# Side-chain replacements in a minibinder against an HTH crp-type domain-containing protein

The target, an HTH crp-type domain-containing protein: MVGTAKDEDIAADLIRTVSRHSLAYMLCAASEMFRHYDFDPLDLMIIHAVLNANVLKIMKNPELDRQFGSIQAVEPDKIKQGVSRAALSRFFGLPIETVRRRADRLKKQGIFRETDQGLIVTEANQFKFGNNHELQRTNMLLVRKFLRDLTEAGVELPGGI

The starting minibinder: MREFLREKFKGLSPKAVEYFELKLAVYFHNQLRAPGLSEEERRYLEEEKREAAEAFREYFRKR

This is the structural model for those sequences.
């Protein structure tokens, strides 16, 4: 089932409203990110996709999610889920050669490390890319605004709350 | 879509807009290949994709 209850809570005439507010959040988040990082956009997108894949088990376990929830939290490499270059290629819709070349360069730069399960963003580099405290605080404000904007526009949150 | 994006792109750096373009391309890639996609859903997604592409072309043409 795609998302619990979300189709129940959204009237057909609010689909574009949800789309506009989510796009506004994504644009603001992207703008803030590039105030902090000077990376090629595709490289940064690959870095963030690997970071997200690395923490999927944490996100699915509420106890672990809370344990690593503070702004000072750093996920140890040993609990990270590696992600393969093939999985990234399928997710992005990019040729495997493109993903391989960029991932290999990022590995030589020390940003990625190889594990038996694939790529991880190393603990040492997480402070540079995923643990920017100013960016994290700003993102929290943007998320709060996004949720408020949806509620004020009449969009009910799914029943999982 | 196009008018909304045109307004939101004001003051954004080309790198931020390029990153957003990549994110939307991934979004459309995954949505358009989802199992069970209805013809109505496909038309909506393709229309939104076309409108976004026009906004990106307009932004980058000025650069």
């Amino acid at each position: 089932m795609v998302g619990t209850a979300k189709d129940e809570d959204i009237a057909a005439d609010l689909i574009r409203t949800v789309s506009r507010h989510s796009l506004a959040y994504m644009l603001c988040a992207a703008s803030e990110m590039f105030r902090h990082y000077d990376f090629d956009p595709l490289d940064l997108m690959i870095i963030h996709a690997v970071l997200n894949a690395n923490v999927l088990k944490i996100m699915k376990n509420p106890e672990l999610d809370r344990q690593f929830g503070s702004i000072q939290a750093v996920e140890p490499d040993k609990i990270k889920q590696g992600v393969s270059r093939a999985a990234l290629s399928r997710f992005f819709g990019l040729p495997i050669e493109t993903v391989r070349r960029r991932a290999d360069r990022l590995k030589k730069q020390g940003i990625f490390r190889e594990t038996d399960q694939g790529l991880i963003v190393t603990e040492a580099n997480q402070f540079k890319f995923g643990n920017n405290h100013e960016l994290q605080r700003t993102n929290m404000l943007l998320v709060r605004k996004f949720l408020r904007d949806l509620t004020e526009a009449g969009v009910e949150l799914p029943g999982g709350i | 879509m196009r008018e909304f994006l045109r307004e939101k792109f004001k003051g954004l750096s080309p790198k931020a807009v390029e990153y957003f373009e990549l994110k939307l391309a991934v979004y459309f890639h995954n949505q358009l290949r989802a199992p069970g996609l209805s013809e109505e859903e496909r038309r909506y997604l393709e229309e939104e994709k076309r409108e976004a592409a026009e906004a990106f072309r307009e932004y980058f043409r000025k650069r």

All structures here are computer models, and every effect on binding is predicted from their interfaces rather than measured.

1. The first design applies Met1→Ile/Leu5→Phe/Glu18→Trp/Tyr19→Phe to the starting binder. Met1 rests on the target's Leu23, Leu5 grazes Leu27, Glu18 lies against Pro41, and Tyr19 nestles among Ala30, Met33, Phe34, Pro41, Leu44 and Met45. The combination is predicted to be severely damaging, and the start remains the running best. No reliable binding pose emerges. Extra bulk at 18 or the missing hydroxyl at 19 could be responsible, but the replacements cannot be separated.

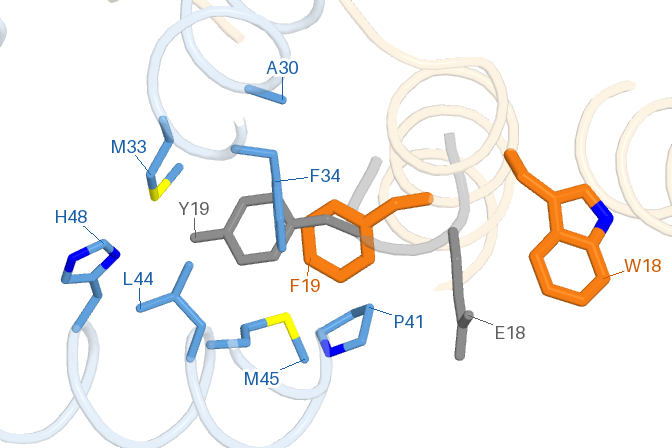
Tyr19→Phe/Glu18→Trp laid onto the earlier pose near the target's Met33, Phe34, Pro41 and Met45, with old side chains gray, new ones orange and target residues blue. These views use one predicted model apiece and draw its polar contacts as dashes; a bond that most other predictions lack is treated as absent in the text.

2. Next comes Phe9→Leu/Leu24→Met. In the binder's first helix, Phe9 packs against the target's Leu27; in the second, Leu24 only brushes Leu23. This design comes out ahead in the prediction and becomes the running best. Met24 now packs against Leu23, while Leu9 hardly reaches Leu27 and the binder's Phe4 loses contact with the target's Ala24. Methionine's longer, flexible chain may fill a hydrophobic gap well enough to outweigh those losses.

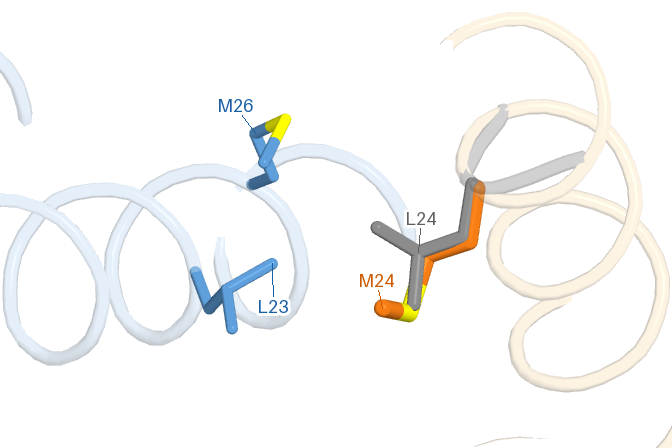
Leu24→Met beside the target's Leu23 and Met26.

3. Ala16→Val/Glu18→Ile puts branched side chains into the second helix. Ala16 touches the target's Phe34, and Glu18 sits on Pro41, close to the similarly charged Asp40. The pair falls far behind the running best in the prediction, with no dependable pose. Removing a charge repulsion might seem helpful, but valine and isoleucine both favor helices less than the residues they replace, and position 16 may have little spare room.

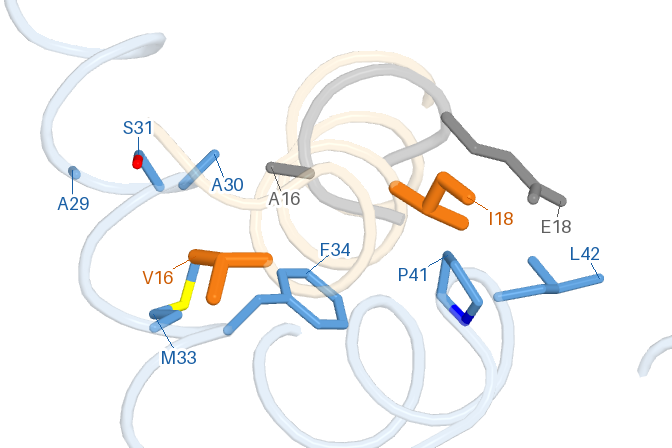
Ala16→Val/Glu18→Ile overlaid on the earlier pose, with the target's Ala30, Ser31, Phe34 and Pro41.

4. Leu9→Phe/His29→Lys restores the original residue at 9, where leucine skims the target's Leu27. His29 hydrogen-bonds to the backbone of the target's Arg90 and Gly93 and leans on Phe92 and Gly93. The design is predicted to be highly damaging and cannot be placed with confidence. Since Phe9 was compatible with binding in the starting model, suspicion falls on lysine, which has no flat ring to lay on this surface.

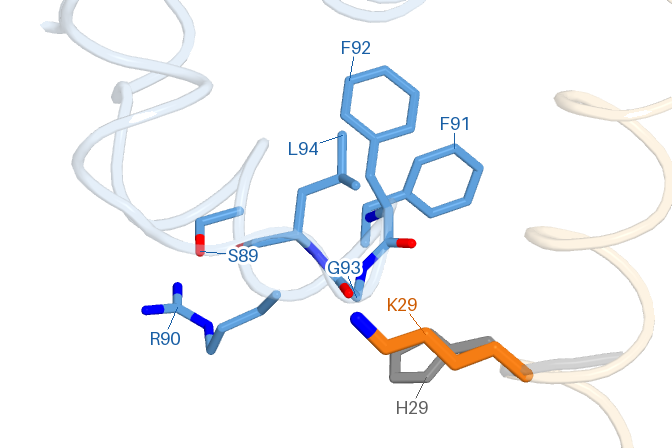
His29→Lys superimposed on the earlier pose beside the target's Arg90, Phe92 and Gly93.

5. In Ser13→Asp/Leu22→Phe, the outgoing serine is a loop residue at the fringe of the target's Phe34, while the leucine fits against Pro41, Leu42 and Met45. The prediction puts this design well behind, and its position on the target is unresolved. A rigid ring may be too large for the leucine's niche, although the new negative charge could also contribute.

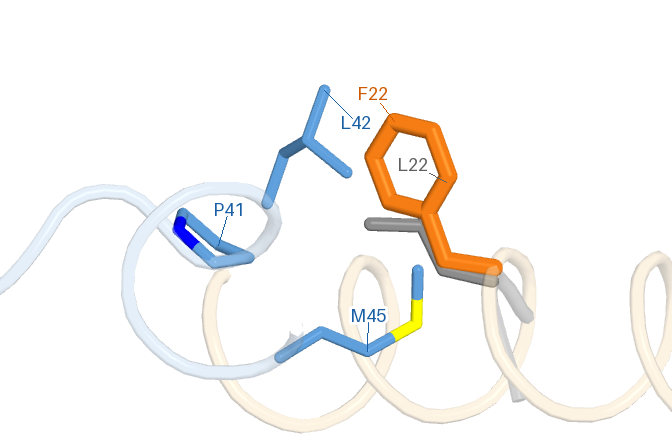
Leu22→Phe set into the earlier pose, facing the target's Pro41, Leu42 and Met45.

6. Lys8→Leu/Lys15→His exchanges two binder lysines. Lys8 lies along the target's Leu27; Lys15 runs across Phe34 and Pro41 and forms a salt bridge with Asp38. Together the replacements are predicted to be very damaging, leaving no trustworthy pose. Lysine offers both a hydrocarbon stem for packing and a charged tip, and the shorter, mostly neutral histidine probably cannot do both jobs at 15.

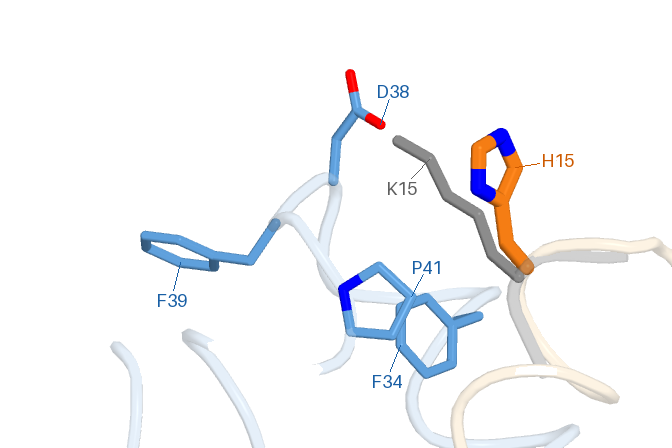
Lys15→His on the earlier pose, with the target's Phe34, Asp38 and Pro41.

7. Phe20→Ala/Lys23→Val shrinks two side chains in the second helix. Phe20 covers the target's Leu23, Met26 and Leu27, and Lys23 packs against Met45. The pair is predicted to be advantageous and is carried forward as the running best. Ala20 keeps only the contact with Met26, and Val23 just reaches Met45, but the binder's Leu5 now meets the target's Leu23 and its Met24 gains Met26. Trimming may let neighboring side chains settle closer, or it may help by removing a charge from beside a methionine.

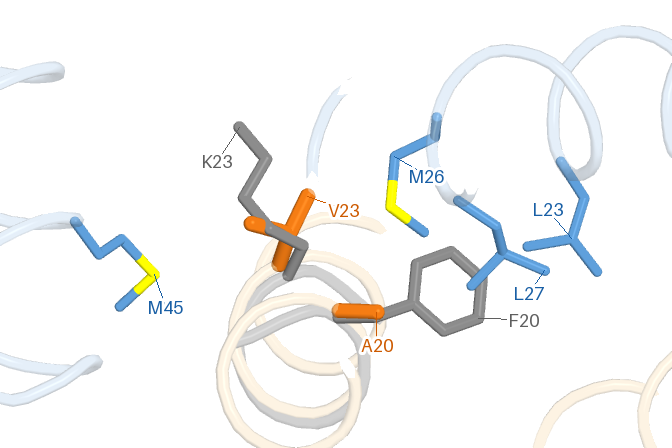
Phe20→Ala/Lys23→Val opposite the target's Leu23, Met26, Leu27 and Met45.

8. The next design carries Asn30→Met/Tyr44→Gln. Asn30 packs against the target's Phe91 and hydrogen-bonds to its backbone, whereas Tyr44, in the third helix, has only a glancing contact with Arg16. It comes out far behind in the prediction, without a credible pose. Methionine cannot donate the side-chain hydrogen bond that asparagine supplies, a plausible cause, though the tyrosine may matter too.

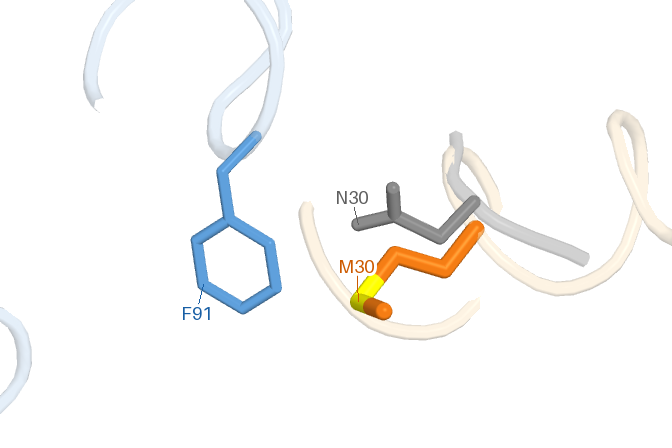
Asn30→Met overlaid on the earlier pose next to the target's Phe91.

9. Ser13→Asn/Tyr19→Lys/Leu22→Phe/Tyr44→His combines peripheral and central positions. Ser13 and Tyr44 lightly touch the target's Phe34 and Arg16, respectively, and Leu22 rests on Pro41, Leu42 and Met45. Tyr19 fills its hydrophobic pocket and, in the running best, also hydrogen-bonds to the target's His48. The set is predicted to be severely damaging, and no convincing complex forms. Burying a lysine in place of the tyrosine ring is likely costly, and Phe22 also featured in design 5.

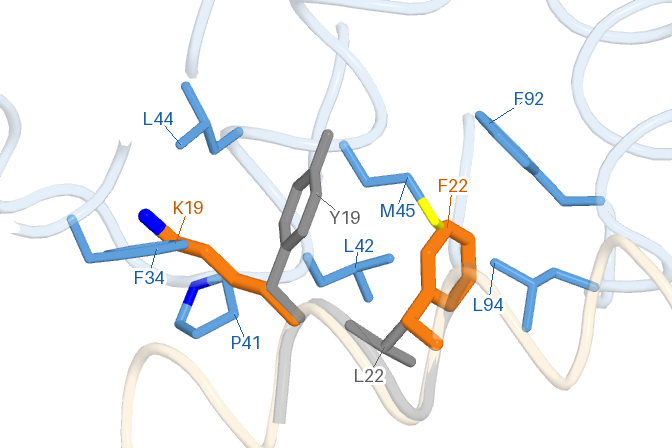
Tyr19→Lys/Leu22→Phe placed on the earlier pose among the target's Phe34, Pro41, Leu42, Leu44 and Met45.

10. Gly11→Glu/Asn30→His alters a loop glycine with no lasting target contact, along with the asparagine bonded to the backbone of the target's Phe91. This design comes out behind in the prediction, so the running best stands. His30 preserves both the hydrogen bond and the packing. The binder's Leu12 gains the target's Ser31, while its His29 loses the bond to Gly93. These shifts do not clearly explain the decline; the loop may depend on glycine's flexibility.

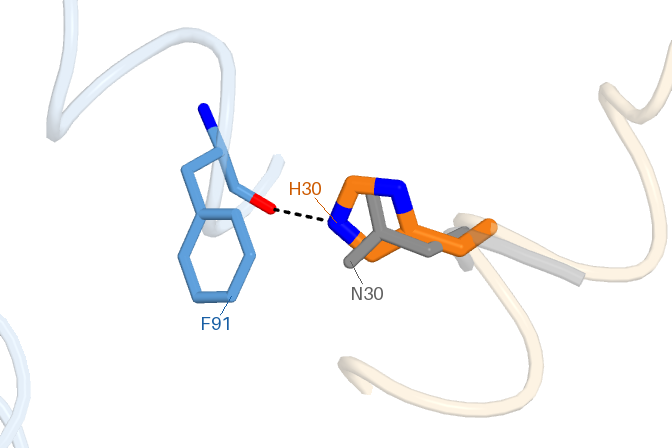
Asn30→His beside the target's Phe91.

11. Ala20→Val/Met24→Phe enlarges two neighbors on the same helix face. Ala20 touches the target's Met26, and Met24 touches both Leu23 and Met26. The prediction leaves this design far behind. Phe24 keeps the methionine's partners and Val20 shifts to Leu27, but farther along, the binder's Val26 loses the target's Met45 and His29 loses its bond to Gly93. The stiffer, bulkier pair may tilt the helix away from its other contacts.

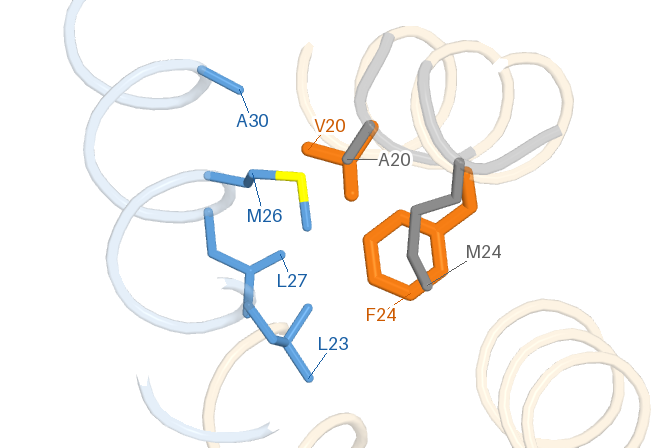
Met24→Phe/Ala20→Val with the target's Leu23, Met26, Leu27 and Ala30.

12. With Phe4→Leu/Ala16→Phe, one ring is removed and another added. Phe4 packs against the target's Arg20 and Leu23, while Ala16 sits just within reach of Ala30, Ser31 and Phe34. The replacements are predicted to be strongly damaging, and no pose is well supported. As with valine in design 3, a larger residue at 16 may crowd the target's helix, though reduced packing at 4 is another candidate.

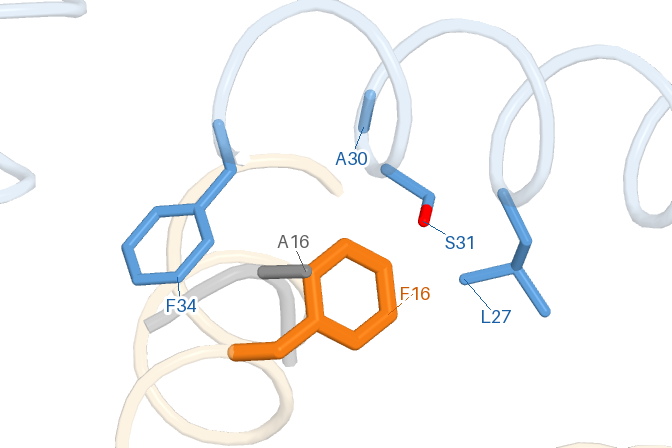
Ala16→Phe superimposed on the earlier pose near the target's Leu27, Ala30, Ser31 and Phe34.

13. Leu5→Tyr/Lys8→Trp/Tyr19→Leu/Met24→His spans the first two helices. Leu5 contacts the target's Leu23, Lys8 contacts Leu27, and Met24 lies on Leu23 and Met26. Tyr19 occupies the pocket around Met33, Phe34 and Met45 and bonds to His48. This design trails by a wide margin in the prediction, and its binding mode is uncertain. Leucine lacks the tyrosine's reach and hydroxyl, and histidine brings polarity to a greasy patch; the large new rings could also clash.

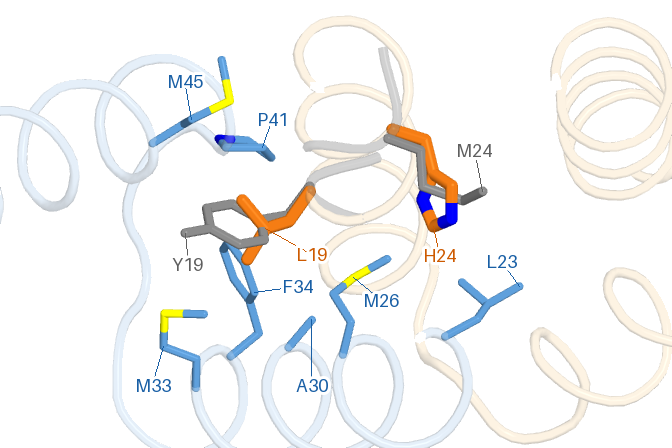
Tyr19→Leu/Met24→His laid onto the earlier pose, with the target's Leu23, Met26, Met33, Phe34 and Met45.

14. In Arg2→Gly/His29→Tyr/Ala34→Lys/Arg63→Gln, only His29 has persistent target contacts: backbone hydrogen bonds to Arg90 and Gly93, and packing on Phe92 and Gly93. The design is predicted to be advantageous and takes over as the running best. Tyr29 retains the packing and the Arg90 bond but not the Gly93 bond, and the other new residues make no sustained contact with the target. A broader ring may cover this surface better, though indirect effects of the accompanying replacements cannot be excluded.

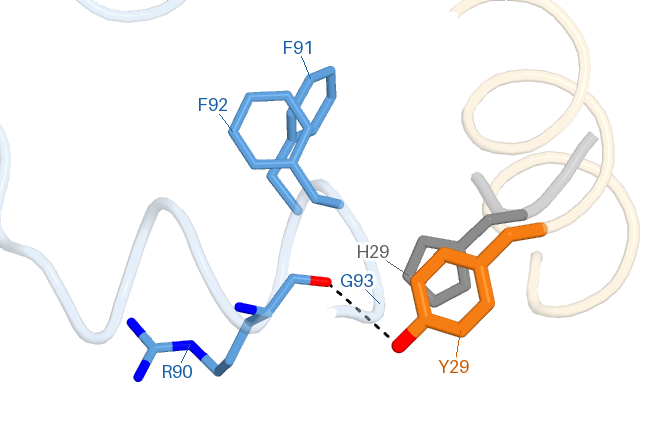
His29→Tyr against the target's Arg90, Phe91, Phe92 and Gly93.

15. Glu18→Ala/Glu48→Lys removes two acidic residues from the binder. Glu18 packs on the target's Pro41 near Asp40, and Glu48 forms a salt bridge with Arg16. The pair is predicted to be very damaging, with no secure placement on the target. Lys48 would turn an attraction into a repulsion, and alanine would offer Pro41 less surface, which probably outweighs any relief near Asp40.

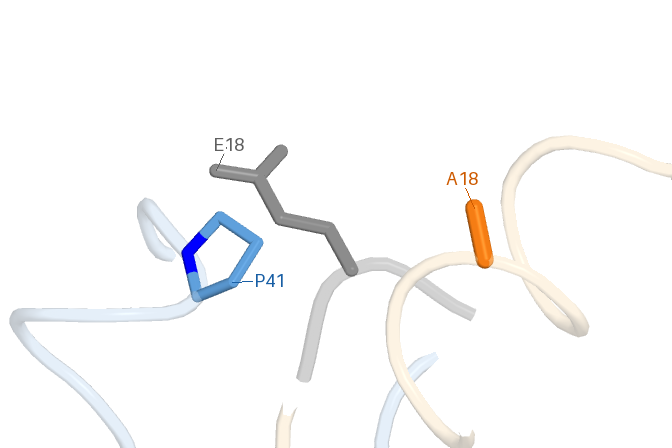
Glu18→Ala on the earlier pose beside the target's Pro41.

16. Leu12→Met/Glu18→Trp changes a loop leucine that packs against the target's Leu27 and the glutamate that rests on Pro41. It comes out far behind in the prediction and yields no reliable pose. Tryptophan, isoleucine and alanine at 18 have all appeared in much poorer designs, suggesting that glutamate's shape or charge is useful despite the nearby Asp40. Each came with other replacements, however, so this remains an inference.

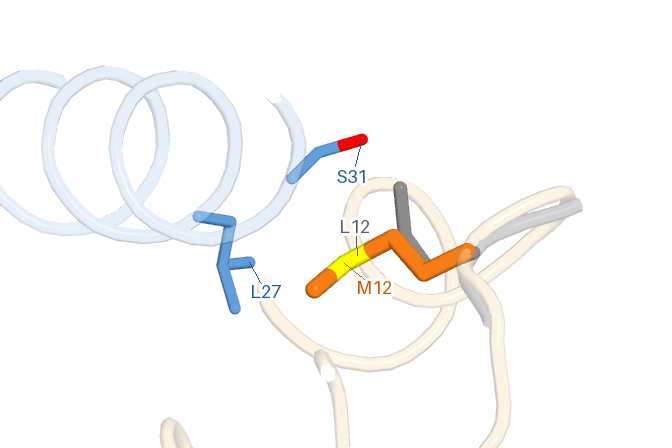
Leu12→Met overlaid on the earlier pose near the target's Leu27 and Ser31.

Design 14 is the overall best, far ahead of the start in the prediction and with a confidently modelled interface. It accumulates Arg2→Gly/Phe9→Leu/Phe20→Ala/Lys23→Val/Leu24→Met/His29→Tyr/Ala34→Lys/Arg63→Gln.

Its sequence: MGEFLREKLKGLSPKAVEYAELVMAVYFYNQLRKPGLSEEERRYLEEEKREAAEAFREYFRKQ

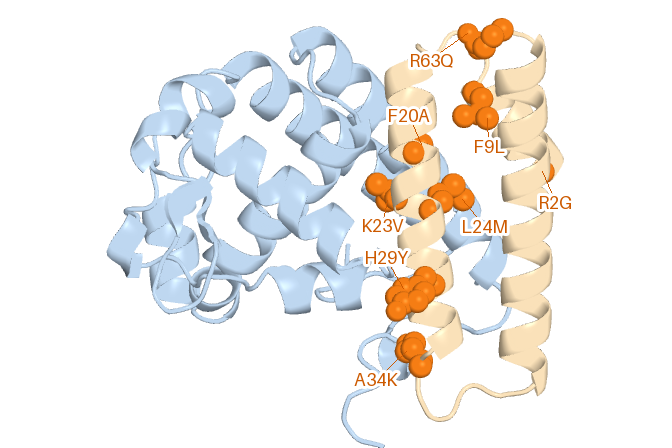
The whole final complex, with the target pale blue, the binder pale orange and side chains that differ from the start as orange spheres.

For this target, the predictions favor a largely hydrophobic binder face with a few well-placed polar groups. The second helix carries most of the interface. Tyr19 fills the pocket around the target's Met33, Phe34 and Met45 and bonds to His48, while the aliphatic Leu22, Val23 and Val26 also cover Met45. Small residues at 16 and 20 and a flexible methionine at 24 suit the facing target helix, whose Leu23 and Leu27 are further covered by the binder's Phe4, Leu5, Lys8, Leu9 and Leu12.

Toward the edges, the predictions favor a ring at binder position 29 and asparagine at 30, both hydrogen-bonded to the target's backbone at Arg90 and Phe91, respectively. They also favor keeping Glu18 against the target's Pro41, Lys15 paired with its Asp38, and Glu48 paired with its Arg16. Since replacements were always made in groups, the cautions are provisional: avoid added bulk at 16 and 22, enlarging 20 and 24 together, replacing Tyr19 or Glu18, putting lysine at 29, or breaking either salt bridge.